The target is a bacterial NIPSNAP domain-containing protein. The site of interest lies mostly on its helices, where hydrophobic side chains sit among charged ones, and takes in part of a loop.

The target sequence is: MDLSAIVQDIHRLNHQLELFERKYGVMSYTFYESYISGEEPGNDAWVLDFEKWAGLYEVWRDRQQAYEDAVQHIREEQPSLSKVIQAVAA

The binder is an antibody Fv, which starts as: VH: QVQLVQSGPEVKKPGASVKVSCKASGYTFTTSYISWVRQAPGQGLEWLGWINTYNGVTNYAQKFQGRVTMTTDTSTSTASMELRSLRSDDTAVYYCARGKYVVSLSDDGYVSSIFDPWGQGTLVTVSS VL: DIQMTQSPVSLSASVGDRVTITCRASQSIGKNLNWYQQKPGRAPKLLIYYASNLVTGGPSRFSGRGSETEFSLTISSLQPEDFATYYCQQRLLLKYTFGQGTKLEIK

Computed backbone of the complex, before any changes:
Amino acid sequence: MDLSAIVQDIHRLNHQLELFERKYGVMSYTFYESYISGEEPGNDAWVLDFEKWAGLYEVWRDRQQAYEDAVQHIREEQPSLSKVIQAVAA
Amino acid sequence: QVQLVQSGPEVKKPGASVKVSCKASGYTFTTSYISWVRQAPGQGLEWLGWINTYNGVTNYAQKFQGRVTMTTDTSTSTASMELRSLRSDDTAVYYCARGKYVVSLSDDGYVSSIFDPWGQGTLVTVSS
Amino acid sequence: DIQMTQSPVSLSASVGDRVTITCRASQSIGKNLNWYQQKPGRAPKLLIYYASNLVTGGPSRFSGRGSETEFSLTISSLQPEDFATYYCQQRLLLKYTFGQGTKLEIK
Repeated sequence: MDLSAIVQDIHRLNHQLELFERKYGVMSYTFYESYISGEEPGNDAWVLDFEKWAGLYEVWRDRQQAYEDAVQHIREEQPSLSKVIQAVAA
Repeated sequence: QVQLVQSGPEVKKPGASVKVSCKASGYTFTTSYISWVRQAPGQGLEWLGWINTYNGVTNYAQKFQGRVTMTTDTSTSTASMELRSLRSDDTAVYYCARGKYVVSLSDDGYVSSIFDPWGQGTLVTVSS
Repeated sequence: DIQMTQSPVSLSASVGDRVTITCRASQSIGKNLNWYQQKPGRAPKLLIYYASNLVTGGPSRFSGRGSETEFSLTISSLQPEDFATYYCQQRLLLKYTFGQGTKLEIK
């Protein structure tokens, strides 16, 4: 997956996470820490939302890691931001 | 390629413990979950639990709570499952599997949690 | 606890037959249901995810449908290599449950 595709995925994931954050009034990180630790939803109507929200957050983390790995690889060959930007554009 | 390779067969007596290991290769070990699933001879699949390989958080099936411990060693990319107080009905093939999310980010986006790949399985026989 | 009930438990059919296997959940799971195929002596393999999505490279004769509590897997024209046991799987509340399996035997 190239760097620009990773960046685009991250933006799409941010949008989806924001929808849940607005709906439930908490940031995804706060939700995720409680949910992954085994806290059950306080309302049965939230069950499917929480499954999707947690999955989206984990995919978001995977894309963040993929971004950092891709940039680090480019920087090992090209040690400046300008060179990273130029490598992506090529 | 992504692979999960498990330790060899075990023969145990009732009351003992068994530890099955699962070595991952071909992907970044700390970016996913490892689930453990067993299958008794002629029977179906039964999920035991998962471990988050990044932070060590575990989630065990209620049936196995108190008898199972899952651990990881990130330096060797290895997940392990220990089942204690073995009984004859614990005789089964034990599988590890990488848990991951499949996502669609289109208009009707979805997230699905799947097991892919699976290890080859480890036969644990419990007999008196 | 969410229970998954498959039917039938076993099934014999001829090559070319249309076969349908069902899976029922004890509570609504949306479309959070996967189907796995397992051949004797092998680990299970993902076939369908999110109720209806065939894995990339999977045979087009397999289709899944359903939502909420009732799901089915259909093989439109049974082939000899489809001899296997099929499992539905759900994931909700961070826990997984498999159906008990449907063994498909080809006459």

All structures and changes in binding described here come from computation, and none has been checked by experiment. Binder residues carry HC for the heavy chain or LC for the light chain, and residues with neither label belong to the target. Numbering runs sequentially along each chain and follows no antibody scheme.

In the starting model, CDR-H3 lies across Gly55, Leu56, Glu58 and Val59 and reaches over to Asp9, Arg12 and Leu13. CDR-L3 gathers around Glu51, holding it through backbone hydrogen bonds and a salt bridge from HC-adjacent LC Arg91. HC Trp50 in CDR-H2 rests on Ile36. Each step edits the parent sequence, meaning the best design so far, and is compared with it.

Step 1 changes HC threonine 31 to glutamine and HC tyrosine 33 to histidine, both in CDR-H1. The threonine grazes Asp62 and Gln65, and the tyrosine grazes Glu58. The variant ranks about level with the parent sequence, which stays. HC Gln31 is just as loosely placed and HC His33 finds no lasting partner, so little seems to be at stake.

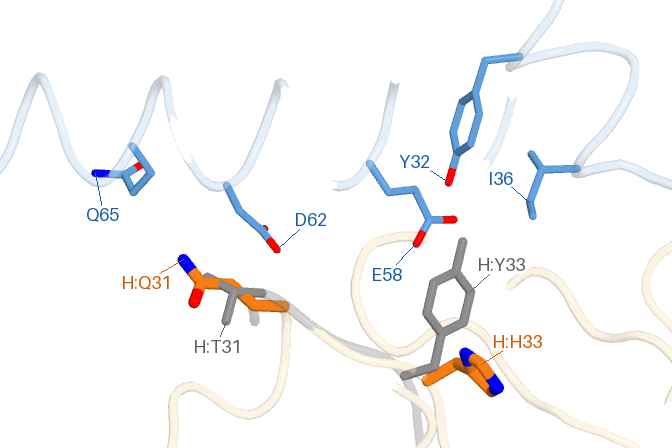
HC threonine 31 to glutamine and HC tyrosine 33 to histidine near Glu58, Asp62 and Gln65, with old side chains gray, new ones orange and target residues blue. Throughout, dashed lines are the polar contacts of just the one model drawn; some don't hold up in repeat predictions, and the text doesn't count them.

Step 2 changes HC leucine 105 to glutamate, HC valine 111 to threonine and LC leucine 92 to lysine. In CDR-H3, HC Leu105 lies against Asp9, Arg12 and Leu13, and HC Val111 covers Gly55 and Leu56. In CDR-L3, LC Leu92 meets Val47 and Glu51. The result is a large predicted loss, and the edits are dropped. The variant cannot be placed reliably on the target. Making several hydrophobic contacts polar or charged at once is a plausible cause.

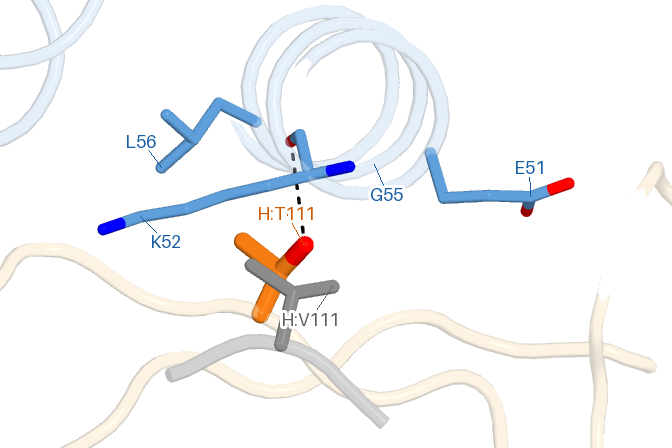
HC valine 111 to threonine, beside Lys52, Gly55 and Leu56.

Step 3 changes HC tyrosine 101 to asparagine, LC isoleucine 29 to leucine and LC leucine 94 to tyrosine. HC Tyr101 in CDR-H3 covers Gly55, Glu58 and Val59, while LC Ile29 in CDR-L1 brushes Leu48. LC Leu94 sits on Tyr35 and Ile36 and makes a backbone hydrogen bond to Glu51. Predicted binding is essentially unchanged, so the parent sequence stands. HC Asn101 hydrogen-bonds to Glu58 and still meets Val59, and LC Leu29 stays marginal. LC Tyr94 contacts Tyr35 and Gly38 and bonds to the backbone of Tyr35 and Glu39. The new polar contacts may offset those given up.

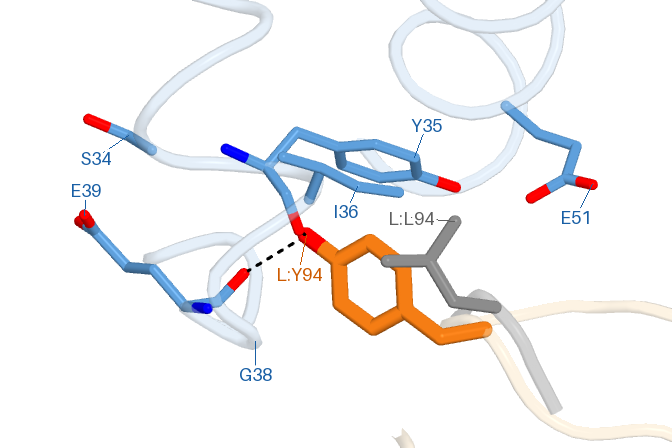
LC leucine 94 to tyrosine, with Tyr35, Ile36, Gly38, Glu39 and Glu51.

Step 4 changes HC glycine 109 to alanine, LC leucine 92 to isoleucine and LC leucine 94 to proline. The glycine, in CDR-H3, makes a backbone hydrogen bond to Lys52, and both leucines engage Glu51. This variant ranks far worse and is discarded. There is no trustworthy structure to inspect. Proline lacks the amide hydrogen needed to donate a backbone bond to Glu51, which makes it a suspect, although it is not tested alone.

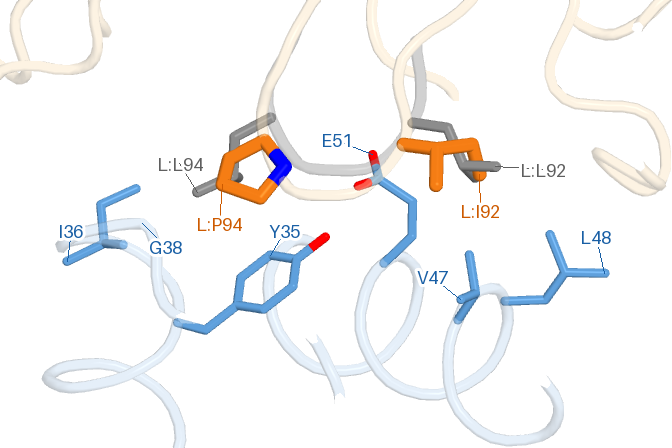
LC leucine 92 to isoleucine and LC leucine 94 to proline, near Tyr35, Ile36, Val47 and Glu51.

Step 5 changes HC threonine 31 to isoleucine at the fringe near Asp62 and Gln65, HC valine 111 to threonine over Gly55 and Leu56, and LC leucine 92 to isoleucine against Val47 and Glu51. The ranking hardly moves, and nothing is carried forward. HC Ile31 settles onto Asp62 and Gln65, HC Thr111 keeps the valine's contacts, and LC Ile92 retains only Val47. The latter two edits preserve size and appear tolerable here, which shifts suspicion toward their companions in steps 2 and 4.

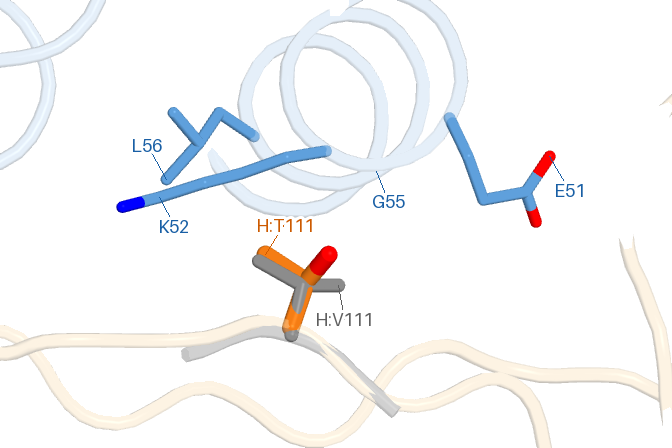
HC valine 111 to threonine, with Glu51, Lys52, Gly55 and Leu56.

Step 6 changes HC tyrosine 101 to leucine, LC arginine 91 to valine and LC leucine 93 to arginine. The tyrosine covers Gly55, Glu58 and Val59, and LC Arg91 pairs with Glu51. LC Leu93 rests on Pro41 and Val47, with its backbone bonded to Glu51. The variant is far inferior by the score and is set aside. Its position on the target is uncertain, but valine cannot form the salt bridge, and arginine probably fits poorly against the nonpolar patch.

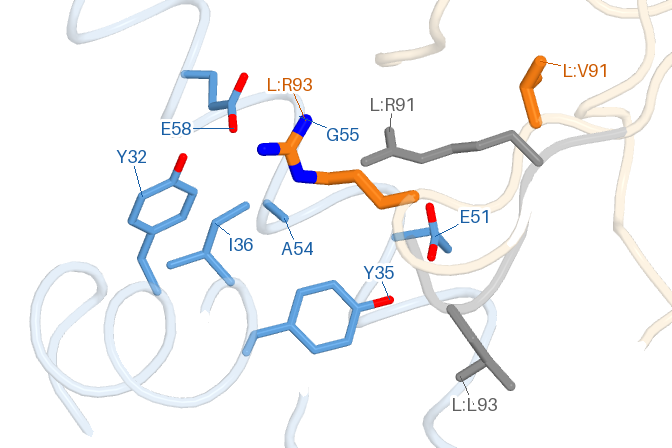
LC leucine 93 to arginine and LC arginine 91 to valine, overlaid on the parent's pose near Tyr35, Glu51 and Glu58.

Step 7 changes HC valine 111 to phenylalanine and LC leucine 92 to asparagine. The valine lies on Gly55 and Leu56, the leucine on Val47 and Glu51. A much poorer predicted binder results, and the parent sequence remains. With no dependable model, the reasons are tentative: the ring may be too large for a spot so close to the helix, and asparagine offers Val47 little hydrophobic surface.

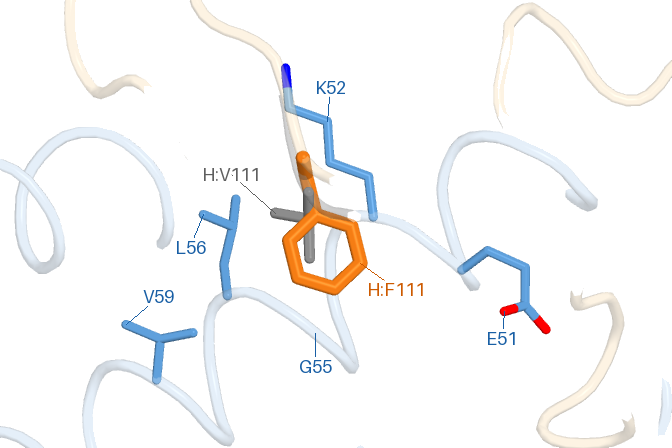
HC valine 111 to phenylalanine, next to Gly55, Leu56 and Val59.

Step 8 changes HC tyrosine 33 to histidine and HC tyrosine 101 to glutamate. The first only skims Glu58, while the second lies against it, Gly55 and Val59. There is no appreciable predicted gain or loss, and neither edit is kept. HC His33 now contacts Glu58 and hydrogen-bonds to it. HC Glu101 preserves the tyrosine's packing but puts a negative charge near Glu58, so the bond and the repulsion may cancel.

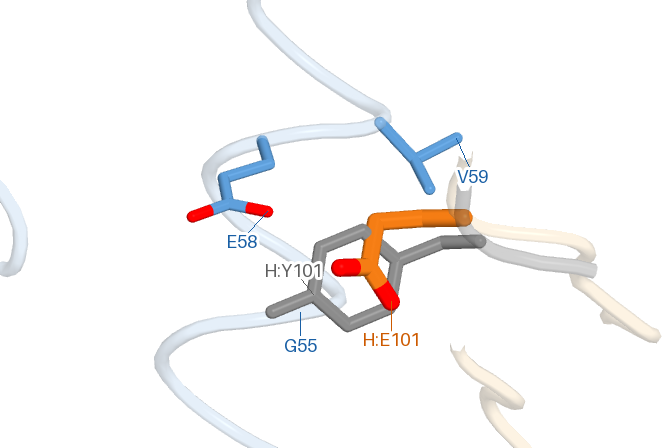
HC tyrosine 101 to glutamate, facing Gly55, Glu58 and Val59.

Step 9 changes HC leucine 105 to threonine and LC leucine 92 to glutamine. The former leucine touches Asp9, Arg12 and Leu13, the latter Val47 and Glu51. The pair is predicted to destabilize the complex and is dropped. HC Thr105 scarcely reaches Arg12, and LC Gln92 holds only Val47. The lost packing seems to outweigh new contacts from HC Thr31 to Asp62 and from HC Val111 to Lys52.

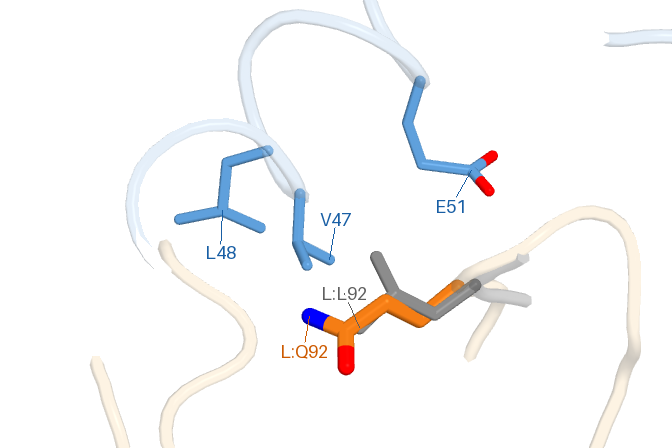
LC leucine 92 to glutamine, beside Val47, Leu48 and Glu51.

Step 10 changes HC lysine 100 to valine, HC leucine 105 to phenylalanine and HC glycine 109 to proline, all in CDR-H3. The lysine has no stable target contact, the leucine meets Asp9, Arg12 and Leu13, and the glycine's backbone bonds to Lys52. The variant ranks better and becomes the parent sequence. HC Phe105 lies on Arg12, Leu13 and Gln16, and HC Pro109 adds contact with Gln16 while keeping the Lys52 bond. HC Val100 stays off the target, and HC Val111 gains Lys52. Broader packing and a stiffer loop may both help, though the credit cannot be divided.

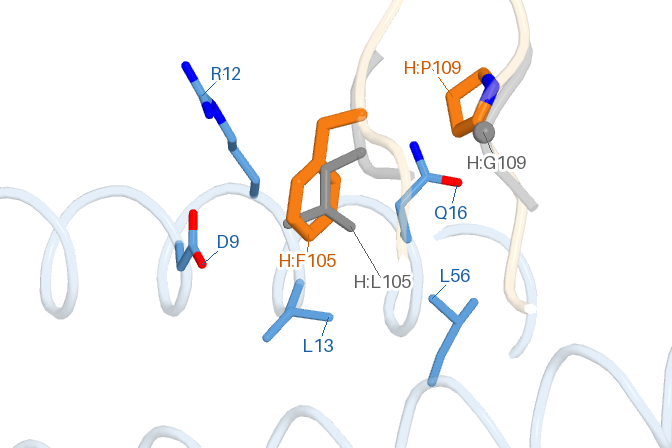
HC leucine 105 to phenylalanine and HC glycine 109 to proline, with Arg12, Leu13 and Gln16.

Step 11 changes HC asparagine 55 to lysine in CDR-H2 and LC serine 28 to alanine in CDR-L1. The old residues have only glancing contact, with Arg61 and Leu48 respectively. The outcome is a near tie, leaving the parent sequence in place. HC Lys55 brushes Glu33 and LC Ala28 has no consistent partner, suggesting that both positions are peripheral.

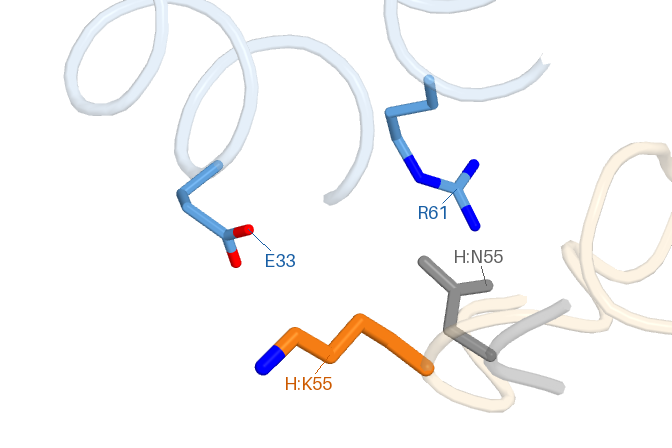
HC asparagine 55 to lysine, with Glu33 and Arg61.

Step 12 changes HC phenylalanine 105 to methionine, LC leucine 93 to isoleucine and LC leucine 94 to tryptophan. The phenylalanine covers Arg12, Leu13 and Gln16, while LC Leu93 meets Pro41 and Val47, and LC Leu94 meets Tyr35 and Ile36. The predicted loss is large, and the edits are discarded. HC Met105 touches Asp9 and Leu13 and makes a backbone bond to Arg12. LC Ile93 trades Pro41 for Glu40, and LC Trp94 bonds to the Tyr35 backbone but leaves Ile36. HC Tyr101 also loses Val59, and HC Val111 loses Lys52, so the altered shapes may disturb how the whole interface sits.

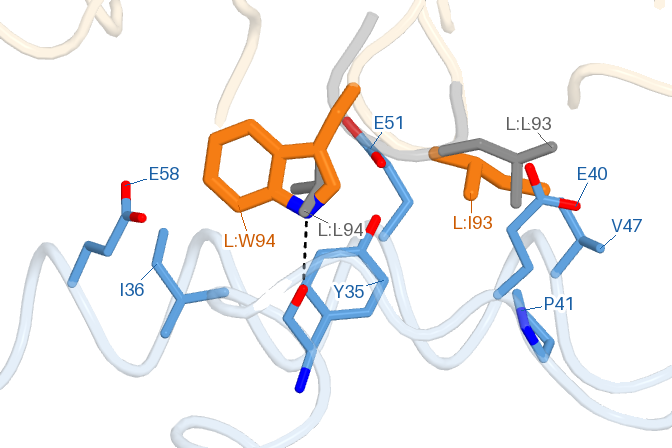
LC leucine 94 to tryptophan and LC leucine 93 to isoleucine, near Tyr35, Ile36, Glu40, Pro41 and Val47.

Step 13 changes HC tyrosine 101 to serine and HC proline 109 to threonine. The tyrosine spans Gly55, Glu58 and Val59, and the proline touches Gln16 and bonds to Lys52. This design is superior by the score, and both edits are carried forward. HC Ser101 stays on Gly55 and hydrogen-bonds to Glu58, while HC Thr109 keeps the proline's contacts. In CDR-H1, HC Thr28 and HC Thr31 now meet Gln65, and HC Thr28 bonds to Asp69. Removing the bulky ring may let that loop settle closer.

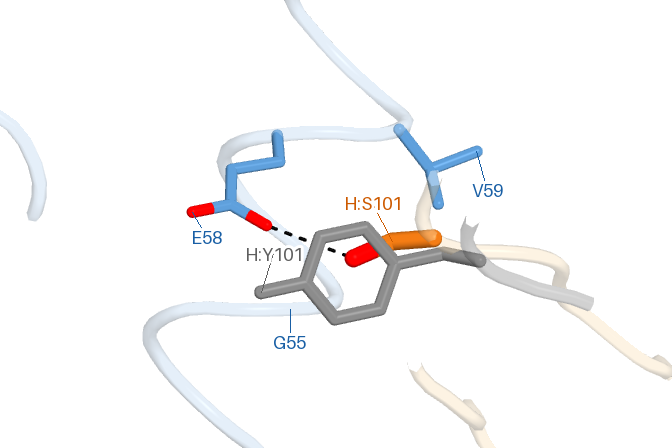
HC tyrosine 101 to serine, beside Gly55, Glu58 and Val59.

Step 14 changes HC threonine 28 to lysine, HC tyrosine 33 to asparagine and HC phenylalanine 105 to leucine. The threonine engages Gln65 and Asp69. In the current model the tyrosine lies on Ile36 and Glu58 and bonds to Tyr32 and Glu58, while the phenylalanine meets Asp9, Arg12 and Leu13. The variant is a poorer predicted binder and is not kept. HC Lys28 bonds to Gln65 in place of Asp69, HC Asn33 merely grazes Ile36, and HC Leu105 keeps the ring's partners. Other contacts lapse too, including the LC Leu93 bond to Glu51. The pattern points tentatively to the CDR-H1 edits.

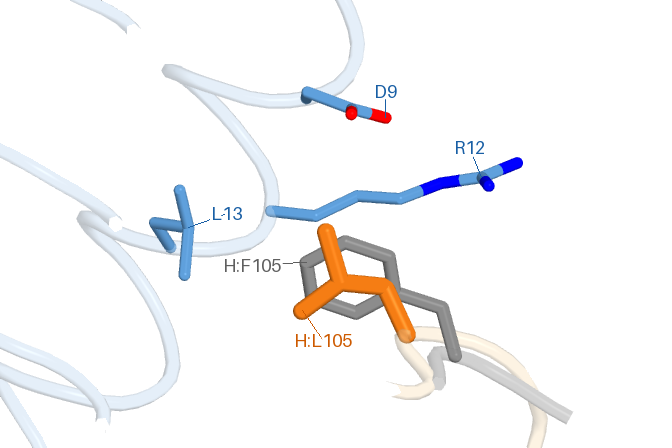
HC phenylalanine 105 to leucine, against Asp9, Arg12 and Leu13.

Step 15 changes HC threonine 31 to serine, LC leucine 93 to phenylalanine and LC leucine 94 to threonine. HC Thr31 touches Gln65, LC Leu93 rests on Pro41 and Val47, and LC Leu94 on Tyr35 and Ile36. The design ranks worse, so the parent sequence holds. LC Phe93 preserves the leucine's contacts, but LC Thr94 loses Ile36 and HC Ser31 only skims Asp62. The smaller side chains probably leave useful surface uncovered.

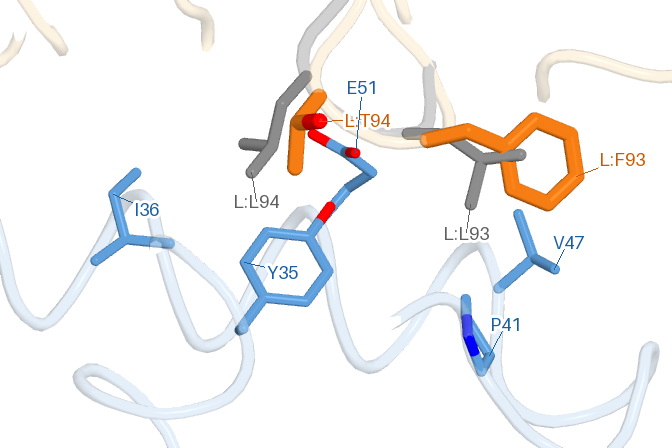
LC leucine 93 to phenylalanine and LC leucine 94 to threonine, with Tyr35, Ile36, Pro41 and Val47.

Step 16 changes HC tyrosine 33 to phenylalanine, HC asparagine 52 to aspartate and HC asparagine 55 to serine. The tyrosine engages Tyr32, Ile36 and Glu58. In CDR-H2, HC Asn52 brushes Tyr32 and Ile36, and HC Asn55 has no firm contact. Together the edits are predicted to stabilize the complex, and they enter the parent sequence. HC Phe33 gives up the hydrogen bonds but stays against Ile36 and Glu58. HC Asp52 meets Ile36 and forms a salt bridge with Arg61, while HC Ser55 grazes Ile36. LC Leu94 regains its backbone bond to Glu51, and LC Leu93 loses Val47. The new charge pair is a likely contributor, though no variant isolates it.

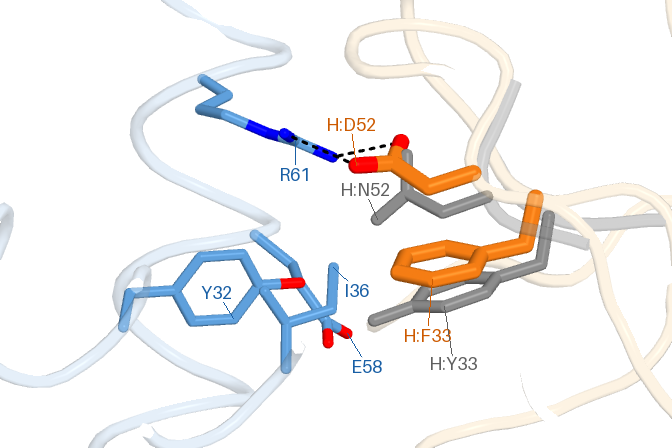
HC tyrosine 33 to phenylalanine and HC asparagine 52 to aspartate, among Tyr32, Ile36, Glu58 and Arg61.

Step 17 changes HC threonine 31 to serine, HC threonine 109 to glycine and HC tyrosine 110 to tryptophan. The threonines touch Gln65 and Gln16 respectively, and the CDR-H3 tyrosine has no regular partner. The variant ranks much like the parent sequence and is not adopted. HC Ser31 holds Gln65 this time, HC Gly109 loses Gln16 but keeps the backbone bond to Lys52, and HC Trp110 just reaches Lys52. The Gln16 contact therefore looks dispensable in this setting.

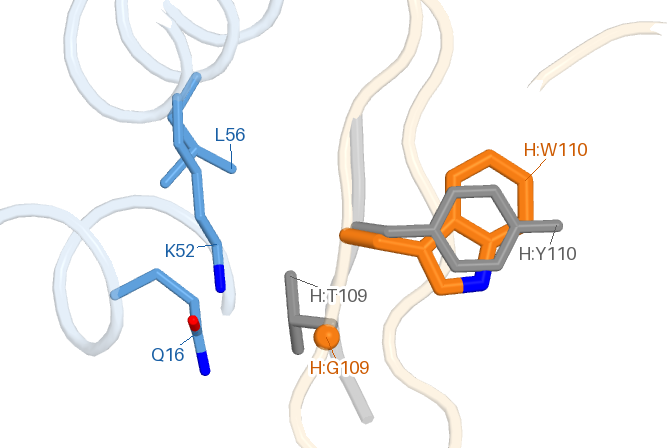
HC threonine 109 to glycine and HC tyrosine 110 to tryptophan, near Gln16, Lys52 and Leu56.

Step 18 changes HC threonine 31 to aspartate, HC aspartate 52 to glycine and LC leucine 94 to valine. HC Thr31 meets Gln65, HC Asp52 engages Ile36 and Arg61, and LC Leu94 covers Tyr35 and Ile36 while bonding to Glu51. The variant is inferior by the score and is dropped. HC Asp31 sits near the like-charged Asp62, and HC Gly52 loses hold of the target. Nearby, HC Tyr54 leaves Arg61 and HC Val57 leaves Ile36. LC Val94 keeps its packing and LC Leu92 gains Leu48, but neither LC Leu93 nor LC Val94 bonds to Glu51. Repulsion, the missing salt bridge and the lost bonds could each contribute.

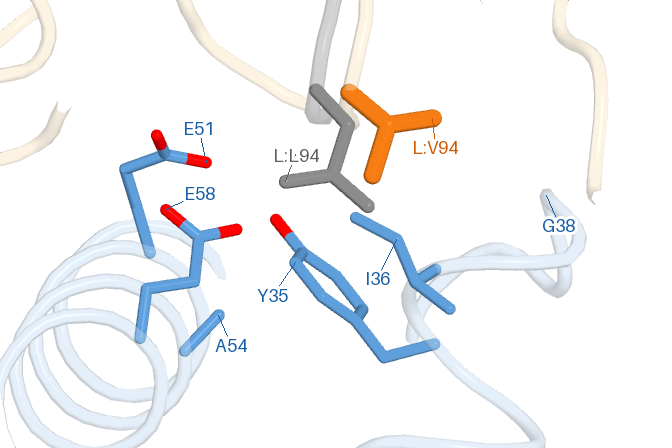
LC leucine 94 to valine, with Tyr35, Ile36 and Glu51.

The best design overall is the one from step 16: VH: QVQLVQSGPEVKKPGASVKVSCKASGYTFTTSFISWVRQAPGQGLEWLGWIDTYSGVTNYAQKFQGRVTMTTDTSTSTASMELRSLRSDDTAVYYCARGVSVVSFSDDTYVSSIFDPWGQGTLVTVSS VL: DIQMTQSPVSLSASVGDRVTITCRASQSIGKNLNWYQQKPGRAPKLLIYYASNLVTGGPSRFSGRGSETEFSLTISSLQPEDFATYYCQQRLLLKYTFGQGTKLEIK

It ranks far better than the start, and its interface is modelled with confidence. It differs from the start by HC Phe33, HC Asp52, HC Ser55, HC Val100, HC Ser101, HC Phe105 and HC Thr109.

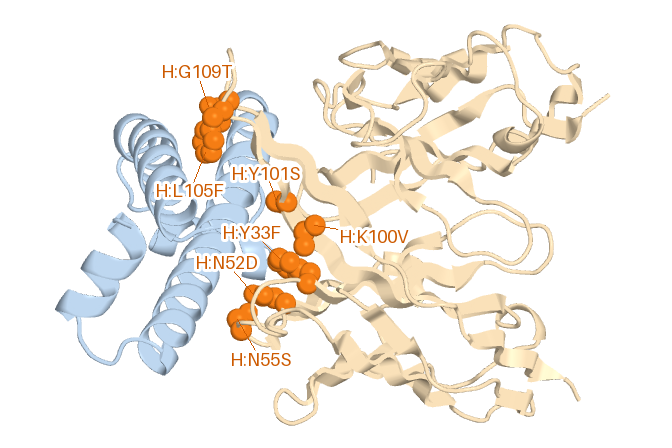
The whole final complex, with the target pale blue, the binder pale orange and side chains that differ from the start as orange spheres.

Against this target, the predictions favor keeping CDR-L3 as it begins. LC Arg91 supplies a positive charge for Glu51 and Glu58, and leucines at LC 92 to 94 cover the surface around Tyr35, Ile36, Pro41 and Val47 while the loop's backbone bonds to Glu51. In CDR-H3 they favor a small hydrogen-bonding residue at HC 101 beside Glu58, a large hydrophobic one at HC 105 against Arg12 and Leu13, and a compact one at HC 111 over Gly55 and Leu56. HC 109 accepts several residues, consistent with a Lys52 bond made through the backbone. Around this core, the favored combination has threonines at HC 28 and HC 31 by Gln65, an aromatic ring at HC 33, and an acid at HC 52 facing Arg61. HC Trp50, HC Tyr54, HC Val57 and HC Val103 also contact the target but are never varied.

The predictions disfavor combinations that remove either salt-bridging residue, put a polar side chain at HC 105 or a bulky one at HC 111, or place proline or tryptophan at LC 94. Because every step combines edits, these preferences are firmer as a set than for any single position.